IraP, an anti-adapter protein from Pantoea, posed a problem of mixed chemistry. Its site was a long, mostly helical surface on which small and branched hydrophobic side chains lay among glutamates, lysines and arginines. A binder had to cover the nonpolar patches without leaving the neighboring charges buried and unpaired.

The target sequence: MKNLIAELLVKLAEKEEASKEQVAQIEALEIVVTALVRKLDPQQHQAITSSIETAMDNAADASDENAVLLRNYIDRLLRHPRV

The starting design, a 94-residue minibinder: SPMSDAELIYEIRARTFIPRVMPLLLTAGNYIVAGELDEETTKRFLKAVLKVAKEQEHGLEFLKDLKREVAKMDDEEVRDAMLDMVDRLIKMAQ

Predicted starting complex, target first:
């Protein structure tokens, strides 16, 4: 019992490390996108934000859990990080 | 004041690191408090977690950030087990 729990825990940590390429790809995209968003003037920022929100509203089923999750991540990318 | 590009990169990577590692430490901490995780397995677990921290240049600083978040936990026994593990990771990373 202890050996099985212990082996599963070690494998979870190893699995987390094995995801490093996917994490790096996501981090790279977030970095580039955030840097680009921060360099937009307010007009460009509003136009991009409004276009994305409209497309999501037109496609969304309000009860779709995946659409809510996607919207939350998109909202985070479109605003500046705070220190 | 606006963040520099270097500060932005740091924040994004720090923000990714803590959620990847915190659940692992919490789970291990609960098993340690329950007496379900021996020291040899804990060492193997921490070695695997350390690799996540070493994926990037600022891994030591991210471990120090993680320590501050763990210190905020209410459950004293689990918190102390997790703090011990983070302290061991910091030592291993130096």
């Amino acid at each position: 019992m202890k050996n099985l729990i212990a082996e599963l825990l070690v494998k979870l940590a190893e699995k987390e490390e094995a995801s490093k390429e996917q994490v790096a790809q996501i981090e790279a995209l977030e970095i580039v996108v955030t840097a680009l968003v921060r360099k937009l003037d307010p007009q460009q920022h509003q136009a991009i934000t409004s276009s994305i929100e409209t497309a999501m509203d037109n496609a969304a089923d309000a009860s779709d859990e995946n659409a809510v999750l996607l919207r939350n991540y998109i909202d985070r990318l479109l605003r500046h990080p705070r220190v | 004041s606006p963040m520099s590009d270097a500060e932005l990169i740091y924040e994004i990577r720090a923000r990714t690191f803590i959620p990847r590692v915190m659940p692992l430490l919490l789970t291990a901490g609960n098993y340690i408090v329950a007496g379900e995780l021996d020291e040899e397995t804990t060492k193997r677990f921490l070695k695997a977690v350390l690799k996540v921290a070493k994926e990037q240049e600022h891994g030591l600083e991210f471990l120090k950030d993680l320590k501050r978040e763990v210190a905020k936990m209410d459950d004293e026994e689990v918190r102390d087990a997790m703090l011990d593990m983070v302290d061991r990771l910091i030592k291993m990373a130096q």

All structures and effects were computed predictions, with nothing measured in the lab. Each variant carried two binder mutations and was compared with the reference, the best design up to that point. The starting design, which met the target mainly through its first two helices, was the first reference.

R44M and V49F, both in helix 2, decreased predicted affinity. Binder R44 had formed a salt bridge with target E7 and rested against target V10, while binder V49 only grazed target A13. Methionine cannot pair with a carboxylate, and phenylalanine may have been too large for the space around the valine. The variant could not be placed reliably on the target, so both explanations remained inferences. Neither mutation was kept.

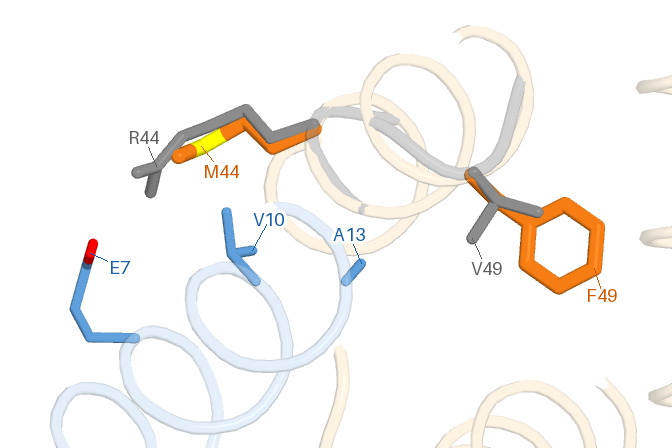
R44M and V49F laid onto the earlier design's pose, with old side chains in gray, new ones in orange, and target E7, V10 and A13 in blue. Each close-up shows one of several predicted models, with close polar atoms joined by dashes; the text counts only contacts that most of the models share.

With R20K in helix 1 and V52N in helix 2, predicted affinity decreased, and the reference stood. Binder R20 had engaged target E16 through a salt bridge, packing and a hydrogen bond to its backbone, and had also touched target V23. Binder V52 had lain against target E16 and E17. No dependable binding geometry emerged. Lysine keeps the charge but may not reproduce arginine's reach and hydrogen bonding, and asparagine puts a polar amide where a nonpolar group had been.

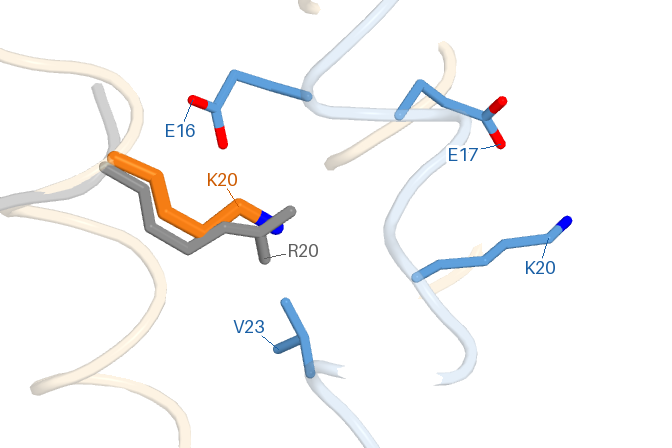
R20K with target E16, E17, K20 and V23.

The helix 1 pair R13N and T16Y decreased predicted affinity and was dropped. Both original residues had met target E27, the arginine through a salt bridge and the threonine through packing. Asparagine is short and neutral, and tyrosine needs much more room than threonine. Either could have disturbed this patch, although the modelled complex was too uncertain to show how.

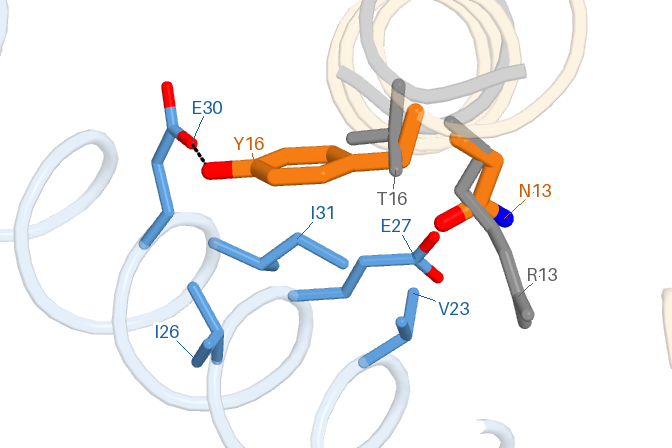
T16Y and R13N with target V23, I26, E27, E30 and I31.

P19E and Y31T, also in helix 1, produced a large increase in predicted affinity. Binder P19 had made no consistent target contact, whereas E19 formed a salt bridge with target R76. Replacing a proline may also have steadied the helix by restoring a backbone hydrogen bond donor. Binder Y31 had leaned on target I5, which the smaller threonine only brushed. The new charge pair was a plausible source of the gain, but the two mutations were not separated. This variant became the reference.

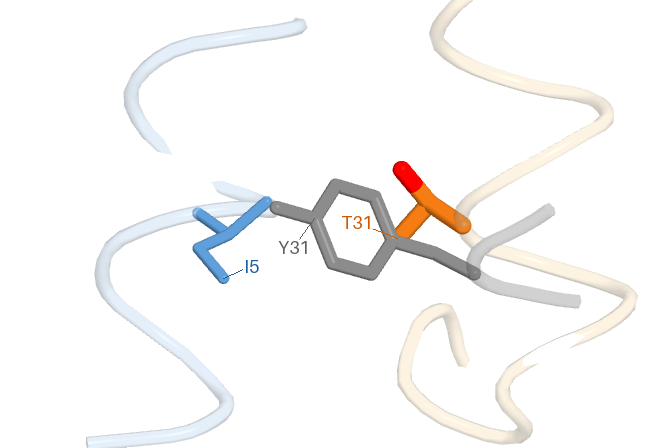
Y31T beside target I5.

Predicted affinity decreased sharply with I9L and E19L in helix 1, and both were discarded. Binder I9 had sat against target I31, and binder E19 had paired with target R76. The variant had no trustworthy placement. Leucine at position 19 could not maintain the salt bridge, and at position 9 it preserved hydrophobicity but shifted the side chain's branch point, which may have spoiled the fit.

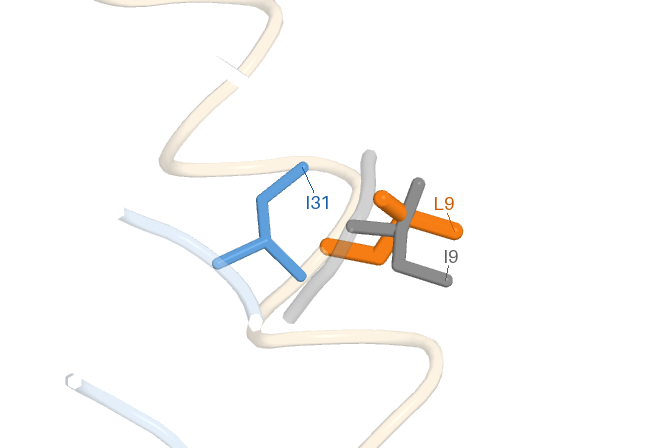
I9L beside target I31.

Combining L24A in helix 1 with T41L in helix 2 caused a large decrease in predicted affinity, leaving the reference unchanged. Binder L24 had spanned target L12, A13 and E16, and binder T41 had rested on target A6. With the new complex unresolved, the likely costs could only be inferred: alanine would leave a hollow in the middle of the interface, while leucine might crowd the approach to target A6.

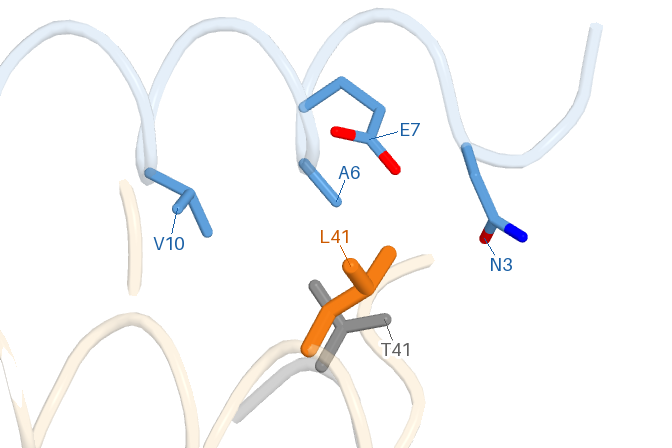
T41L with target N3, A6, E7 and V10.

R15S in helix 1 and T41G in helix 2 increased predicted affinity. Binder R15 had been in a mixed environment, salt-bridged to target E30 but pressed against the like charge of target R76. Serine gave up both the attraction and the repulsion, and glycine at position 41 kept only a faint contact with target A6. Elsewhere, binder E36 came to lie on target I5, binder R44 lost target E7 and V10, and binder F45 lost target A13. The contacts did not readily explain the gain, though they suggested that helix 2 had shifted. Both mutations entered the reference.

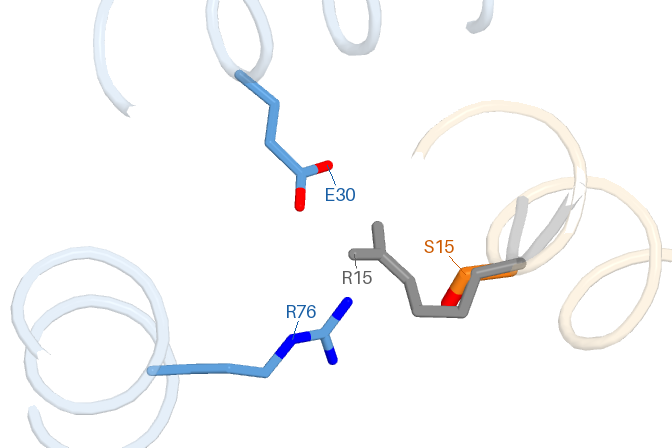
R15S with target E30 and R76.

Placing two arginines in helix 1, E19R and L24R, decreased predicted affinity greatly, and neither was retained. The first put a positive charge where the glutamate had paired with target R76. The second put a charged group where leucine had covered target L12, A13 and E16. Repulsion and the cost of burying a charge were reasonable suspects, but no credible bound arrangement was available to confirm either.

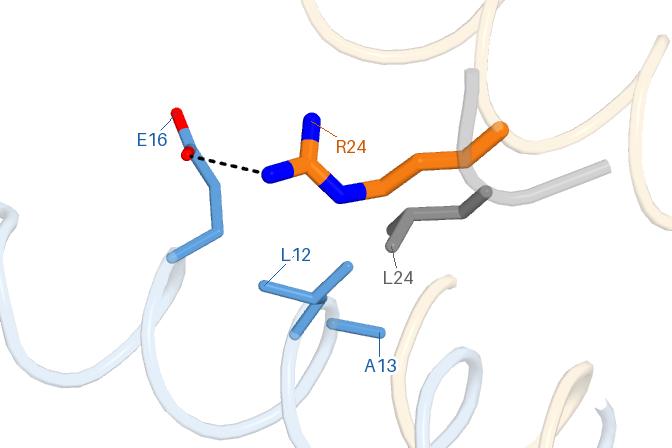
L24R with target L12, A13 and E16.

For R20T in helix 1 with G41Y in helix 2, the result was a large decrease in predicted affinity, so the reference held. The binder's position on the target became uncertain. Threonine, short and uncharged, could hardly replace the arginine's hold on target E16 and V23. Tyrosine added a bulky ring where glycine had just skimmed target A6, possibly holding the two surfaces apart.

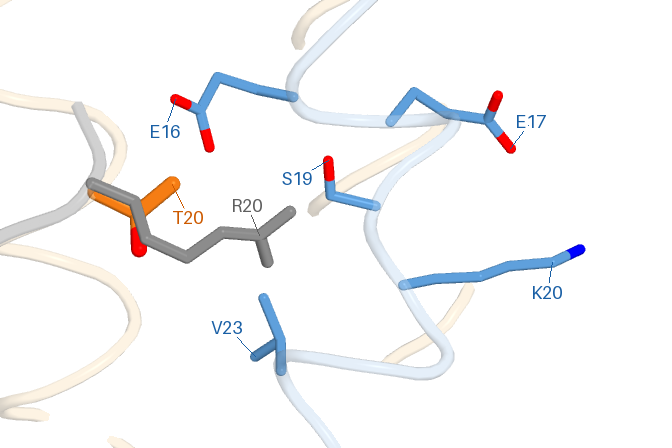
R20T with target E16, E17, S19, K20 and V23.

R13N in helix 1, this time paired with E36L in the loop between the helices, decreased predicted affinity and was not carried forward. Binder N13 lost the salt bridge to target E27 and made only glancing contact with that residue and target I31. Binder L36 lay against target I5, as the glutamate had. The missing salt bridge was the clearest change and fitted the earlier R13N variant, although the mutation was never tested alone.

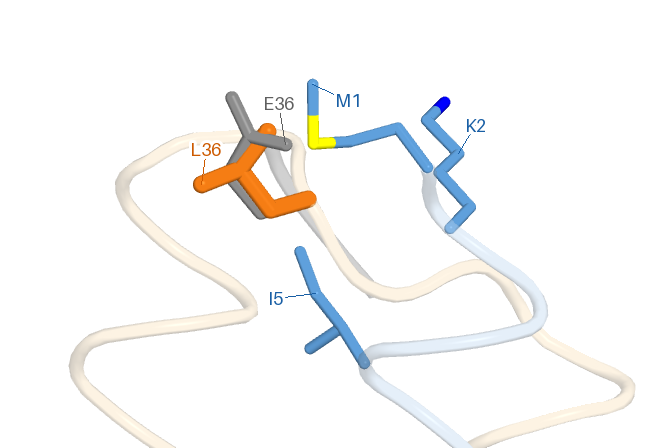
E36L with target M1, K2 and I5.

Predicted affinity decreased when helix 2 received F45M and E55W, and the pair was set aside. Methionine still touched target L9. Tryptophan still touched target K20 and removed a negative charge from beside target E17. Binder T31 moved from target L9 to I5 and binder L24 lost target E16, while binder L8 gained target R38 and binder V52 gained target E16. These exchanges offered no clear cause for the decrease.

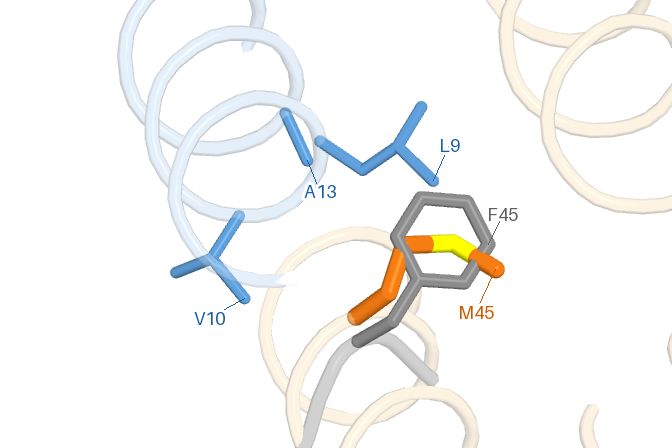
F45M with target L9, V10 and A13.

I12F in helix 1 and G35Q in the loop led to a steep decrease in predicted affinity, and the reference remained. Binder I12 had fitted against target E30 and I31. Phenylalanine kept target E30 but left I31 for T34 and L77. Binder G35 had made a backbone hydrogen bond to target K2, which glutamine scarcely reached, perhaps because the loop needed a conformation more accessible to glycine. Target R38 gained a salt bridge from binder D5 and packing from binder L8, but these evidently did not compensate.

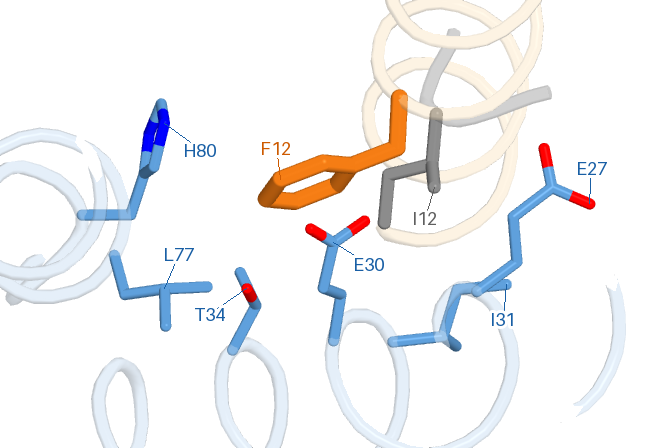
I12F with target E27, E30, I31, T34, L77 and H80.

S15R, which restored the helix 1 arginine, and V52I in helix 2 together increased predicted affinity. Binder R15 regained its salt bridge to target E30, along with its closeness to target R76. Isoleucine, one carbon larger than valine, covered both target E16 and E17, where the reference's valine had reached only E17. Binder E55 also went from simple packing to a salt bridge with target K20. Since position 15 had now changed in both directions within improved variants, arginine could not be credited by itself. This variant became the reference.

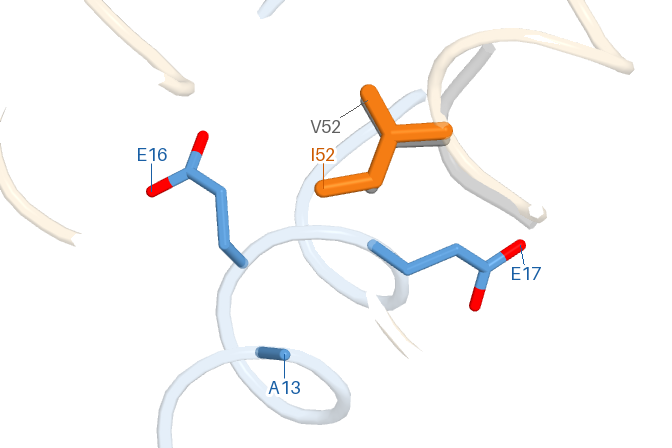
V52I with target A13, E16 and E17.

The loop mutations M3E and E36R left predicted affinity essentially unchanged, and the reference was kept. Binder M3 had made a backbone hydrogen bond to target R38, whereas E3 had no lasting contact. Binder R36 rested on target I5 just as glutamate had, suggesting that this contact did not depend on charge. The hydrogen bond from binder G35 to target K2 also disappeared, so its loss alone seemed unlikely to explain the result for I12F and G35Q.

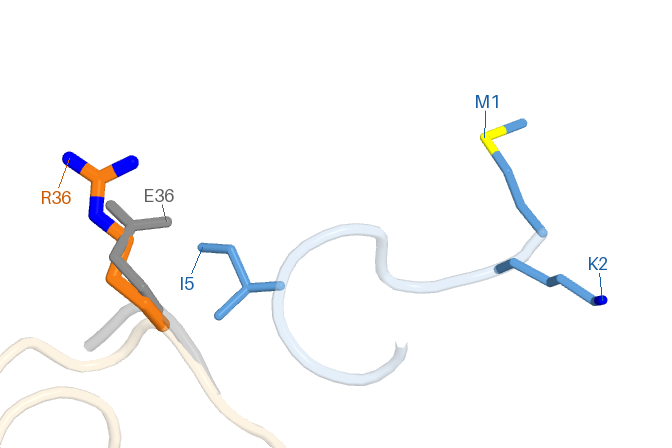
E36R with target M1, K2 and I5.

D5W in helix 1 and G41F in helix 2 decreased predicted affinity and were not adopted. Binder D5 had had no regular partner, and tryptophan reached target A35 and R38. Phenylalanine lay on target A6 and E7, where glycine had hardly made contact. Binder R44 and A48 picked up target V10 and A13, respectively, but binder T31, G35 and E36 lost their respective contacts with target L9, K2 and I5. The added bulk may have levered the loop region away from the target.

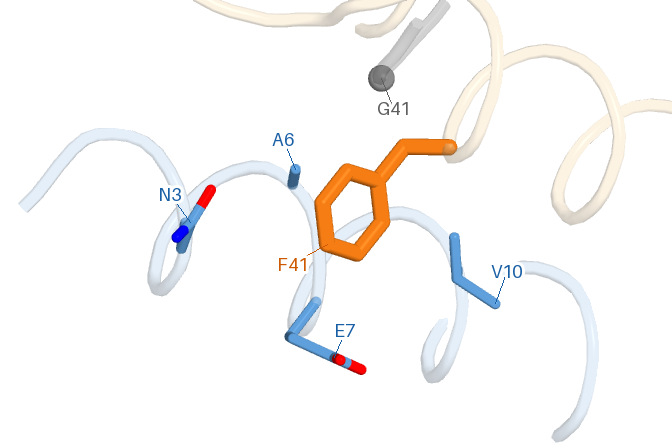
G41F with target N3, A6, E7 and V10.

With R15Y in helix 1 and L37F in the loop, predicted affinity decreased, and the reference stayed. Tyrosine lay against target R76 and hydrogen-bonded to it, removing the like-charge pairing but also the salt bridge to target E30. Phenylalanine touched target A6 and L9, as leucine had. Binder A28 lost target L9, while binder L8 gained target R38 and binder R44 gained target V10. Either the lost charge pair or altered packing around target L9 could have been responsible.

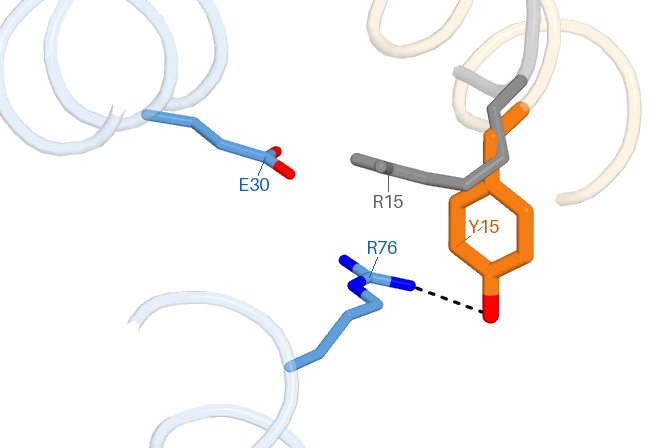
R15Y with target E30 and R76.

The best design overall was the reference established by S15R and V52I. It differed from the start by P19E, Y31T, T41G and V52I, and showed a large increase in predicted affinity over it, with a confidently modelled interface.

Its sequence: SPMSDAELIYEIRARTFIERVMPLLLTAGNTIVAGELDEEGTKRFLKAVLKIAKEQEHGLEFLKDLKREVAKMDDEEVRDAMLDMVDRLIKMAQ

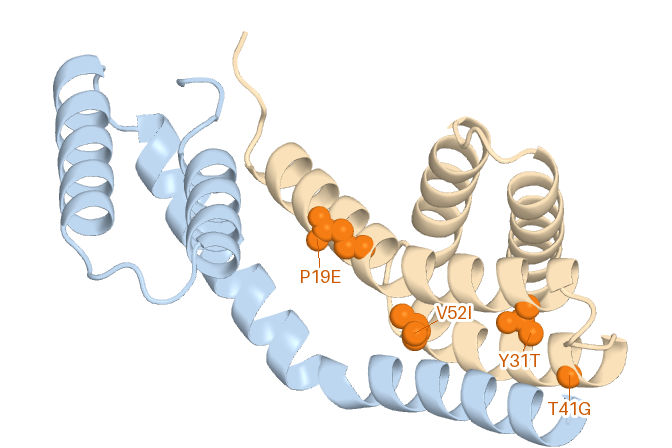
The whole final complex, with the target in pale blue, the binder in pale orange, and the side chains that differ from the start as orange spheres.

Taken together, the predictions favored a binder whose first helix matched the target's charges in turn: binder R13 to target E27, binder E19 to target R76, and binder R20 to target E16. Binder R15 and E55 added salt bridges to target E30 and K20, though each sat near a like charge and its individual value was less certain. Among these pairs, the favored side chains were aliphatic and moderate in size, with binder I9 and I12 on target I31, binder L24 across target L12, A13 and E16, and binder I52 along target E16 and E17. Binder T27, A28, T31, L37 and F45 surrounded target L9, and glycine at binder position 41 left room near target A6.

Because mutations came in pairs, the cautions for single positions remained inferences. The predictions disfavored variants that replaced the arginines at binder positions 13 or 20, removed the negative charge at 19, or made 24 small or charged. They also disfavored every variant that put a large side chain at 41 or introduced an aromatic ring, even when that ring made new contacts.